# Mutating a minibinder against a hookworm fibronectin type I domain protein

Target sequence: MLFHYLTLVLLLLPYLSAQRDYTSKARCWSSGNGAPARWWNDGETIVRGKYWYECKGSRLEPRGCVTETNRKLNVGATIEAGGYVAKCEIGPDGYLQFRFIACIGEGNRHHRVGETWADAENTYYYKCEQDGPFLKSKPKGCVTHDKRRKIAIGERDDYGDYT

Starting binder, 80 residues: GPLTEAQKKRIFNKRVARLAKEEDPDDQLAYRLIKELQAKGLSWKAISHIIYRKAEAGDPDYKRALRALQDEAVMLALAL

Folding the sequences together gives this model.
């Protein structure tokens, strides 16, 4: 009995050691949380600038964005900022980004870039437009009295009309 | 309410000042691109639109610069 138990344990030791070595190699080398680069354990979270990551499989997996008040937002989260909607997302390149995605119109309704909407009085229509790193929602024309047609305001106002 | 043009200008200028102090290579690239355009006499608004349009056209340096501008624009707008 004792001999068979020792034999079984000796056969398992190389396997357990190999599993531990594989797991220890899953650590991440990164700066973060306001400190110089160090090793991070698997599962630890790291904040780098405006973004936060999880160490997973020796790689920093992007998890989301961080506000100036250190509030963590997950990928896909939206928040209202400066009268617009911003989104924490992974861009087409695989990089985290925190950008304005929608204008806020009447009744706190969200309108994506390129959308138009009428004001509450149906006097003017507005268009949500990109404005460099910002958005703008400026009146672009009149809504007709029957609320079915839009008439452009003179097309020489700001550069939003020509982009 | 929505950001005014004056607020956008202040956010842009504050971001440029922060970029000058960063050691991250992407931030230094963004700073260099902005300073080159400023040296041509372009306004903050013209510069921000050029960066957007070149990033949209696929220029990788301008994509990095746009990310550096727009995420800080959100962050600073949240602080208002």
């Amino acid at each position: 009995m004792l001999f068979h138990y020792l034999t079984l344990v000796l056969l398992l030791l190389p396997y357990l050691s190999a599993q531990r070595d594989y797991t220890s190699k899953a650590r991440c080398w990164s700066s973060g949380n306001g400190a110089p680069a160090r090793w991070w354990n698997d599962g630890e979270t790291i904040v780098r600038g405006k973004y936060w990551y999880e160490c997973k499989g020796s790689r920093l997996e992007p998890r989301g964005c961080v506000t100036e008040t250190n509030r963590k937002l997950n990928v896909g989260a939206t928040i209202e900022a400066g009268g617009y909607v911003a989104k924490c997302e992974i861009g087409p390149d695989g990089y985290l980004q925190f950008r304005f995605i929608a204008c806020i119109g009447e009744g706190n309704r969200h309108h994506r870039v390129g959308e138009t909407w009428a004001d509450a009085e149906n006097t003017y229509y507005y268009k949500c437009e990109q404005d460099g790193p910002f958005l703008k929602s400026k009146p672009k024309g009149c809504v007709t009295h029957d609320k079915r047609r839009k008439i452009a305001i003179g097309e020489r106002d700001d550069y939003g009309d020509y982009t | 309410g929505p950001l005014t043009e004056a607020q956008k200008k202040r956010i842009f200028n504050k971001r440029v000042a922060r970029l000058a102090k960063e050691e991250d290579p992407d931030d230094q690239l963004a700073y260099r691109l902005i300073k080159e355009l400023q040296a041509k006499g372009l306004s903050w608004k013209a510069i921000s639109h050029i960066i957007y349009r070149k990033a949209e056209a696929g220029d990788p340096d301008y994509k990095r610069a746009l990310r550096a501008l727009q995420d800080e624009a959100v962050m600073l707008a949240l602080a208002l």

The target was the abnormal cell migration protein 18-like fibronectin type I domain-containing protein from Ancylostomatidae, possibly a single domain of it. Binder helix 4 lay across target strand residues including Y51, T67, F98 and F100. Helices 1 and 3 approached target D131 to L135, and the binder's N-terminal loop met target G82 and Y84.

All structures and outcomes came from computational prediction, not measurement. Each mutant was made from, and compared with, the working design, the best obtained up to that point.

## 1. A73M + L80A

The modelled interface improved, and both mutations were kept. In helix 4, A73 had touched only target F134, whereas methionine also reached target P133. Position 80 had no steady contact as either residue. Fuller coverage of the nonpolar proline and phenylalanine may explain the gain, although neither mutation was tested alone.

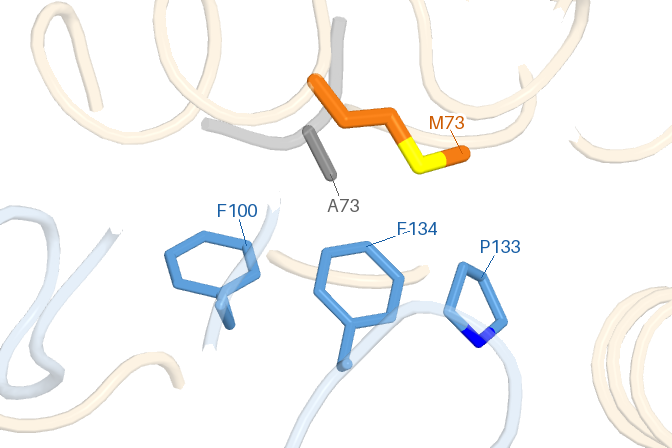
A73M near target F100, P133 and F134, with the old side chain gray, the new one orange and target residues blue. Each close-up shows one of several predicted models, with close polar atoms joined by dashes; some don't hold up in repeat predictions, and the text doesn't count them.

## 2. P2N + L3Q

Predicted binding was much weaker, and the mutant was discarded. Both loop residues became polar. N2 still touched target Y84 and Q3 kept the backbone hydrogen bond to target G82, but Q3 contacted Y84 in place of target F134. Losing leucine's hydrophobic contact with that ring may have contributed.

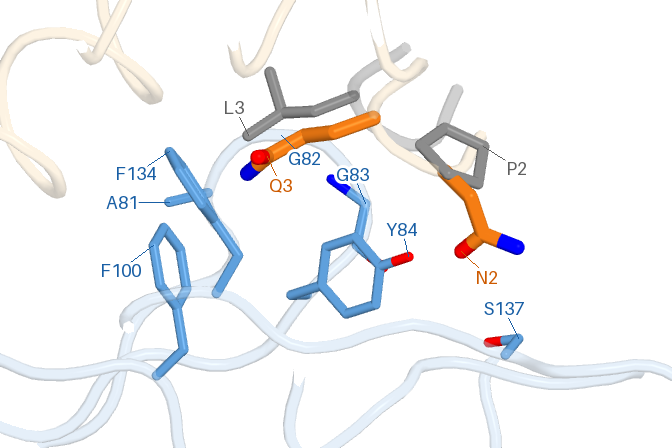
P2N and L3Q near target G82, Y84 and F134.

## 3. K8Y + M75R + A77I

The modelled interface deteriorated sharply, so the working design stood. Tyrosine in helix 1 could not reproduce K8's salt bridge to target D131. In helix 4, R75 hydrogen-bonded to the target V66 backbone but gave up methionine's contacts with target T67 and F98. I77 added contact with target A81, apparently without compensating.

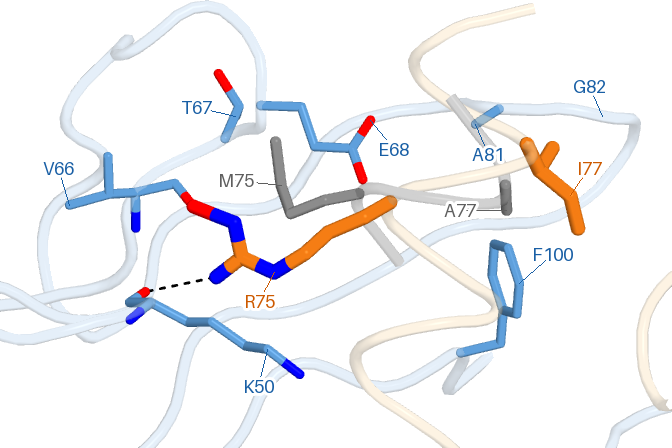
M75R and A77I near target K50, V66, T67 and A81.

## 4. I11M + L66F

Predicted binding was stronger, and this mutant became the working design. M11 touched target F134 as isoleucine had. In helix 4, L66 had lacked a steady contact, but phenylalanine lay against target G132 and P133. A flat ring suits an exposed glycine and proline, making it the likelier, though unproven, contributor.

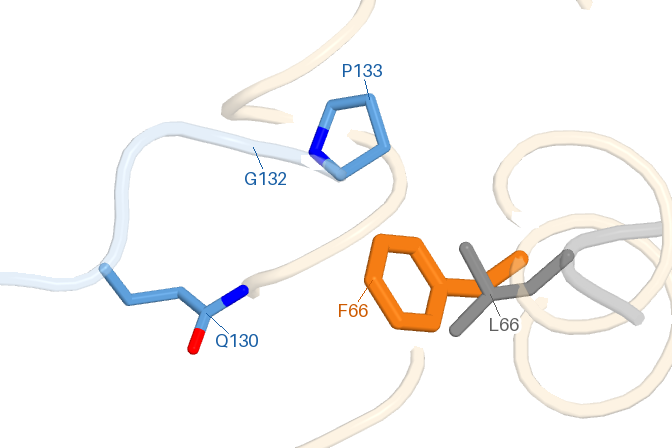
L66F near target Q130, G132 and P133.

## 5. L3D + L69K + Q70G

Predicted binding fell steeply, and the mutant, which could not be placed reliably, was dropped. L3 had touched target F134, while L69 and Q70 had touched target P133. Introducing charges beside these nonpolar rings and a helix-destabilizing glycine could each have been costly.

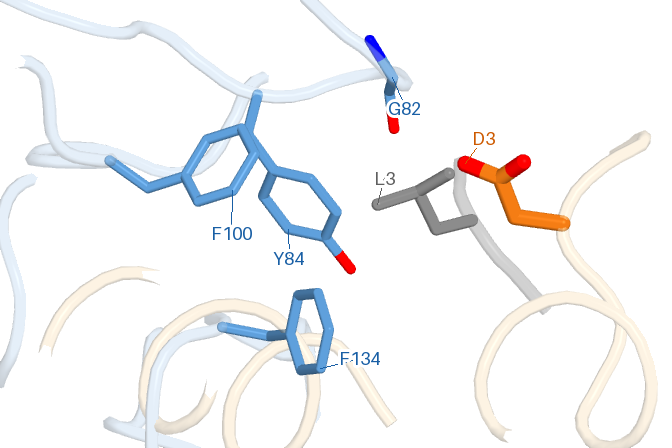
L3D, overlaid on the earlier pose, near target G82, Y84 and F134.

## 6. Q70R + D71S

The modelled interface deteriorated greatly, leaving no dependable pose, and neither mutation was kept. D71 had formed a salt bridge with target K50 and a hydrogen bond with target Y51. Serine lacks that negative charge, while arginine at 70 would bring positive charge near target R99.

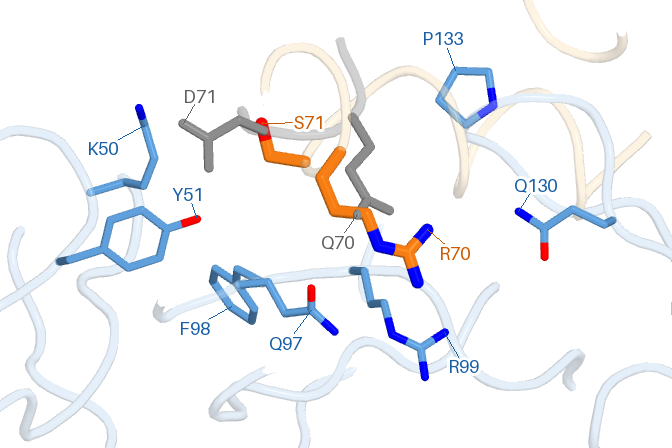
Q70R and D71S, overlaid on the earlier pose, near target K50, Y51, R99 and P133.

## 7. F66L + Q70R

Predicted binding was far weaker, and the pair was rejected. L66 only grazed target P133. R70 left that proline, hydrogen-bonding to target Q97 and touching target F98 and R99. Binder L69 also lost P133, and binder D71 lost its salt bridge, so the new contacts seem to have displaced more useful ones.

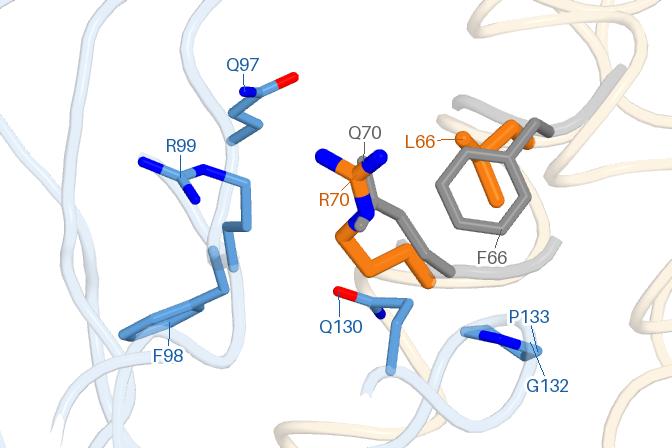
F66L and Q70R near target Q97, R99, G132 and P133.

## 8. K8R + E72W

The modelled interface deteriorated severely, with no reliable placement, and the working design was retained. Arginine preserved the charge at 8, though perhaps not the geometry needed to reach both target D131 and the L135 backbone. Tryptophan removed the acid with which binder E72 had paired with target K50.

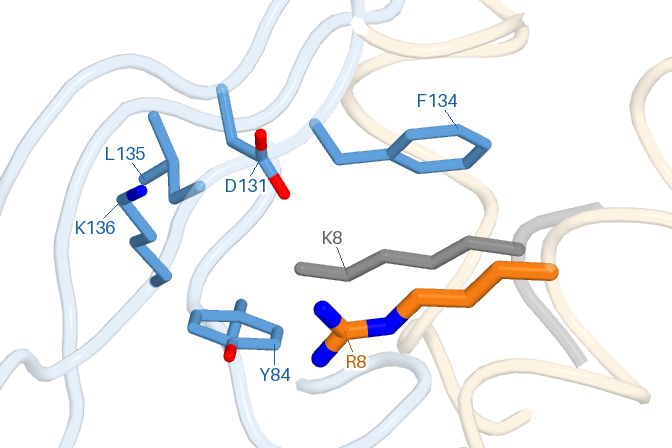
K8R, overlaid on the earlier pose, near target D131, F134 and L135.

## 9. K45Q + A77G

Predicted binding weakened greatly, the pose became uncertain, and the mutant was set aside. K45 in helix 3 had formed a salt bridge with target D131, which neutral glutamine cannot do. Glycine removed the methyl group that had touched target A81 and F100, and may have loosened helix 4.

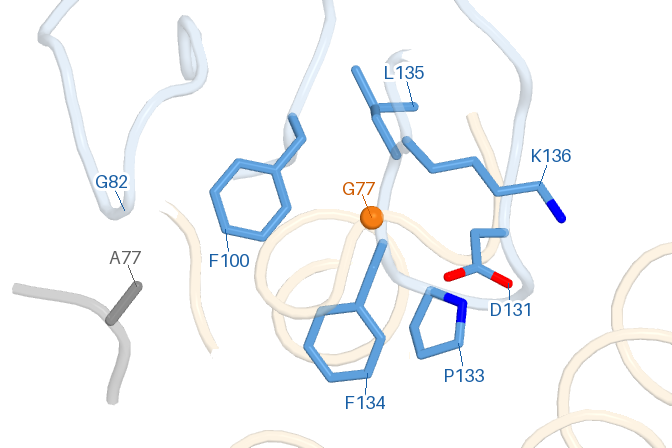
A77G, overlaid on the earlier pose, near target G82 and F100.

## 10. E72W + M73Q

Predicted binding was much weaker, with no trustworthy pose, and both mutations were discarded. Tryptophan again removed a charged partner of target K50. Glutamine resembles methionine in length, but its polar amide is probably less suited to target P133 and F134.

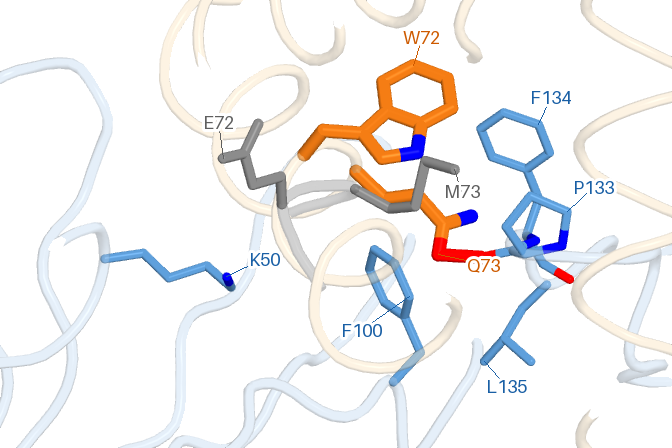
E72W and M73Q near target K50, P133 and F134.

## 11. P2H + K8H

The modelled interface deteriorated drastically, and the mutant, lacking a credible placement, went no further. P2 had rested against target Y84. Histidine at 8, shorter than lysine and mostly uncharged, would be a poor partner for target D131.

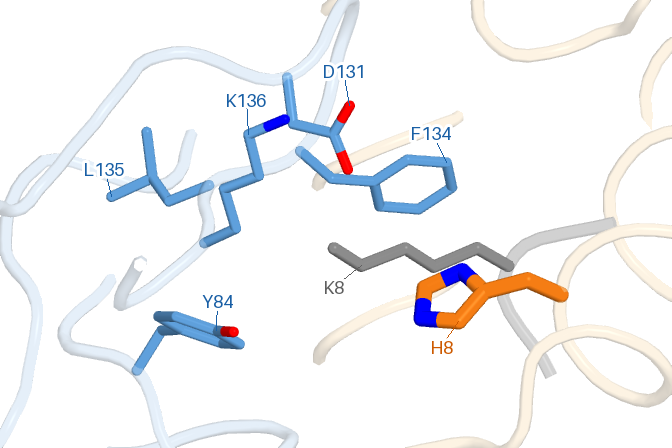
K8H, overlaid on the earlier pose, near target D131, F134 and L135.

## 12. E5Y + F12L + F66L

Predicted binding was far weaker, so the working design stayed. The pose shifted: Y5, replacing a glutamate near the like-charged target D131, met target G160 to Y162, and the previously unengaged position 12 touched Y162. Meanwhile the binder's loop lost contacts with target G82 and Y84, and L66 scarcely reached target P133. The new patch appeared a poor exchange.

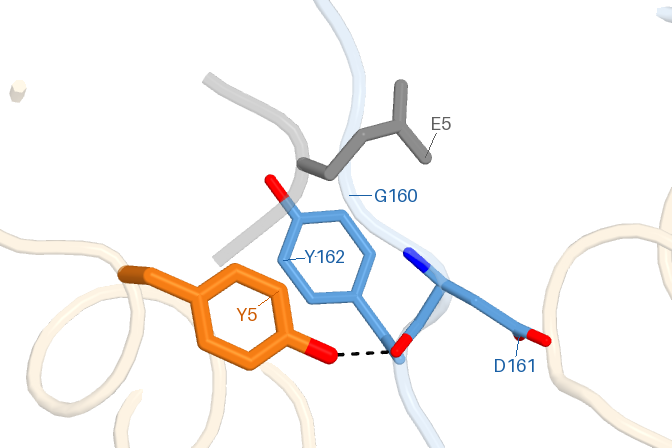
E5Y near target G160, D161 and Y162, with the old binder overlaid on the new pose.

## 13. L3F + L78K

The modelled interface deteriorated greatly, and the pair was not kept. F3 still touched target G82 and F134 and added target Y84, but lost the backbone hydrogen bond. L78 in helix 4 had lain against target T67, E68 and A81, whereas lysine made no steady contact, suggesting that this spot favors a hydrophobic residue.

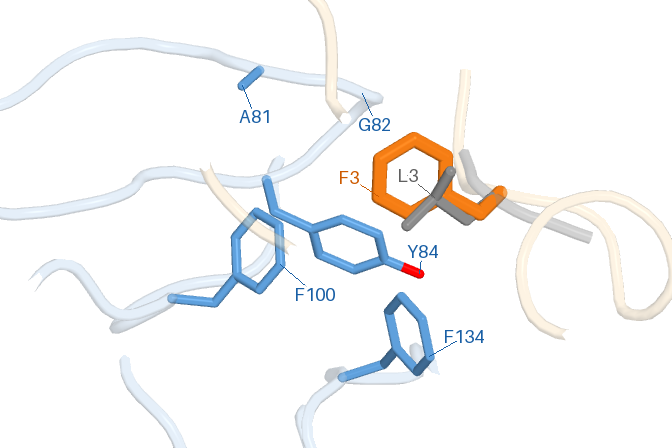
L3F near target G82, Y84 and F134.

## 14. E5M + E72R

Predicted binding dropped sharply, and the mutant was rejected. M5 removed the like charge near target D131 but gained no steady contact. R72 replaced the salt bridge to target K50 with a positive group that only brushed it. Binder K45 also lost its bridge to D131, so the cost may have extended across the site.

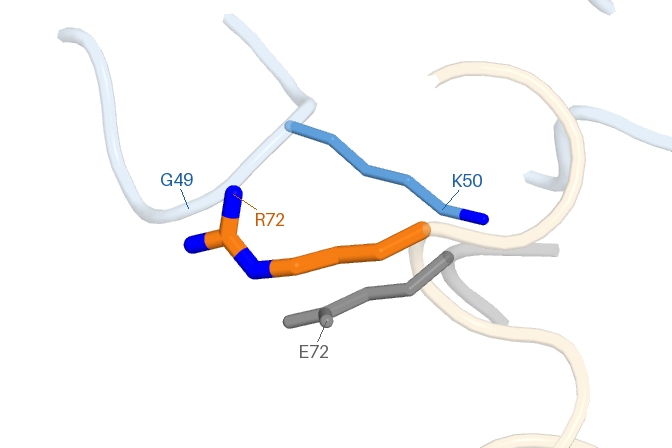
E72R near target G49 and K50.

## 15. K8D + F66L + R67T

Predicted binding was much weaker, no reliable pose emerged, and the working design stood. D8 would set a negative charge against target D131. Leucine removed the ring covering target G132 and P133, and threonine could not maintain binder R67's salt bridge to target D93.

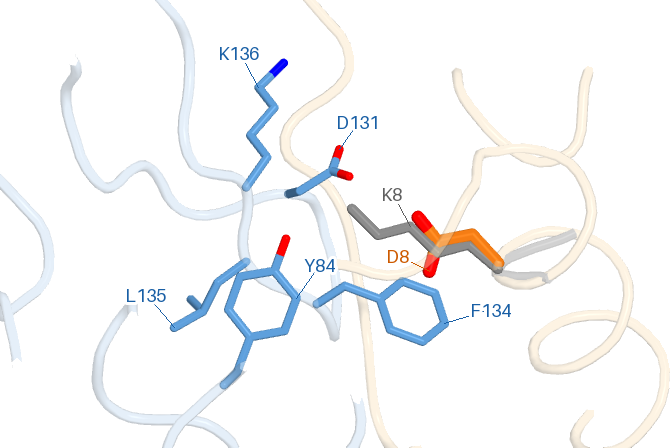
K8D, overlaid on the earlier pose, near target D131, F134 and L135.

## 16. A30L + I51L + L69F

The modelled interface improved, and all three mutations were carried forward. Positions 30 and 51, in helices 2 and 3, had no steady target contact before or after. F69 touched target P133 as leucine had. Elsewhere, binder M75 and L78 gained contact with target F98, and binder R67 exchanged its salt bridge for a hydrogen bond to the target L96 backbone. Helix 4 may have seated better, but the contacts did not identify the responsible mutation.

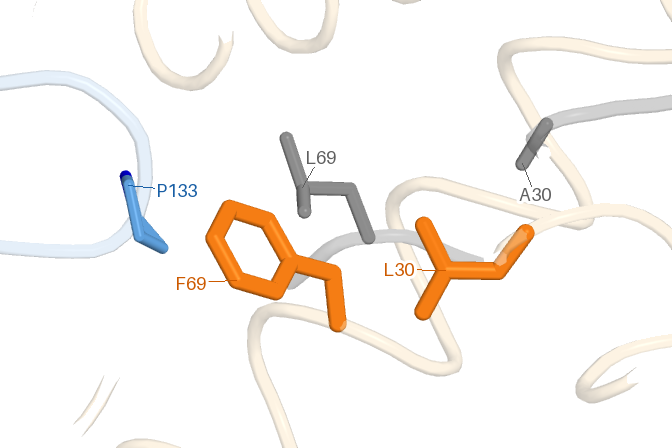
L69F and A30L, with target P133 drawn.

## 17. F66Y + R67K

Predicted binding was far weaker, and neither mutation was adopted. Y66 hydrogen-bonded to the target G132 backbone, and K67 kept arginine's contacts while adding a hydrogen bond to target Y51. However, binder D71 lost its salt bridge to target K50, and binder Q70 left target P133. These conservative changes may have disturbed their neighbours.

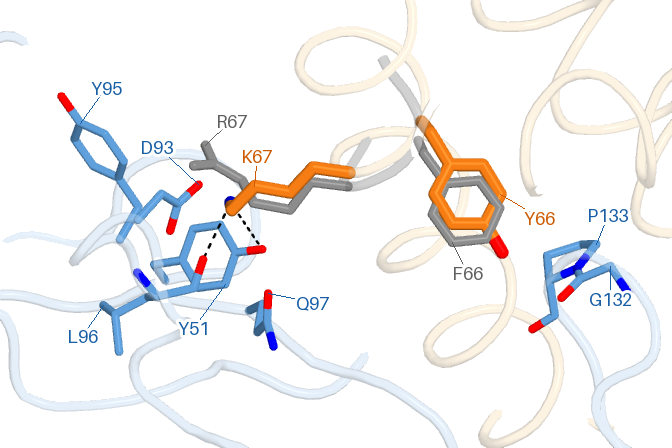
F66Y and R67K near target Y51, Y95, Q97, G132 and P133.

## What this target wants from a binder

The best design was mutant 16, combining I11M + A30L + I51L + L66F + L69F + A73M + L80A. Its modelled interface was confident and greatly improved over the start.

Final sequence: GPLTEAQKKRMFNKRVARLAKEEDPDDQLLYRLIKELQAKGLSWKAISHILYRKAEAGDPDYKRAFRAFQDEMVMLALAA

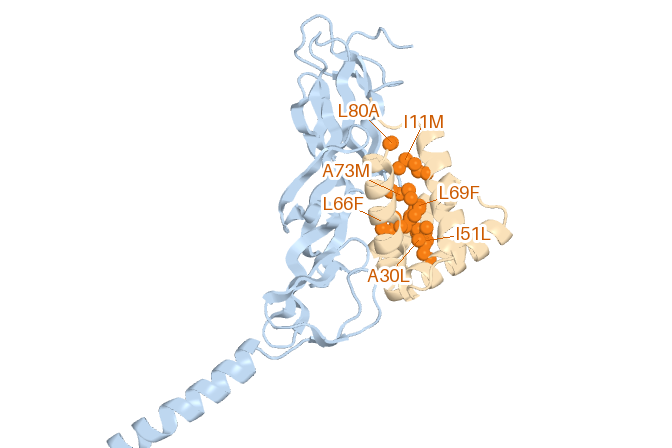
The final complex, with the target pale blue, the binder pale orange and side chains differing from the start as orange spheres.

The predictions favored hydrophobic coverage of target G132, P133 and F134, supplied by binder F66, F69, M73, M11 and L3, with Q70 alongside. They also favored nonpolar residues on the target's strands: binder V74, M75 and L78 around target F98, and A77 against target A81 and F100.

The preferred charges were complementary, with binder K8 and K45 facing target D131, and binder D71 and E72 facing target K50. Binder R67 held the target L96 backbone.

The predictions disfavored removing or reversing those charges, placing polar residues at the hydrophobic contacts, and introducing glycine into helix 4. Even similar residues at binder positions 8, 66 and 67 appeared in much poorer mutants, and new hydrogen bonds did not make up for lost contacts. Because every mutant combined mutations, these preferences for individual positions remain inferences.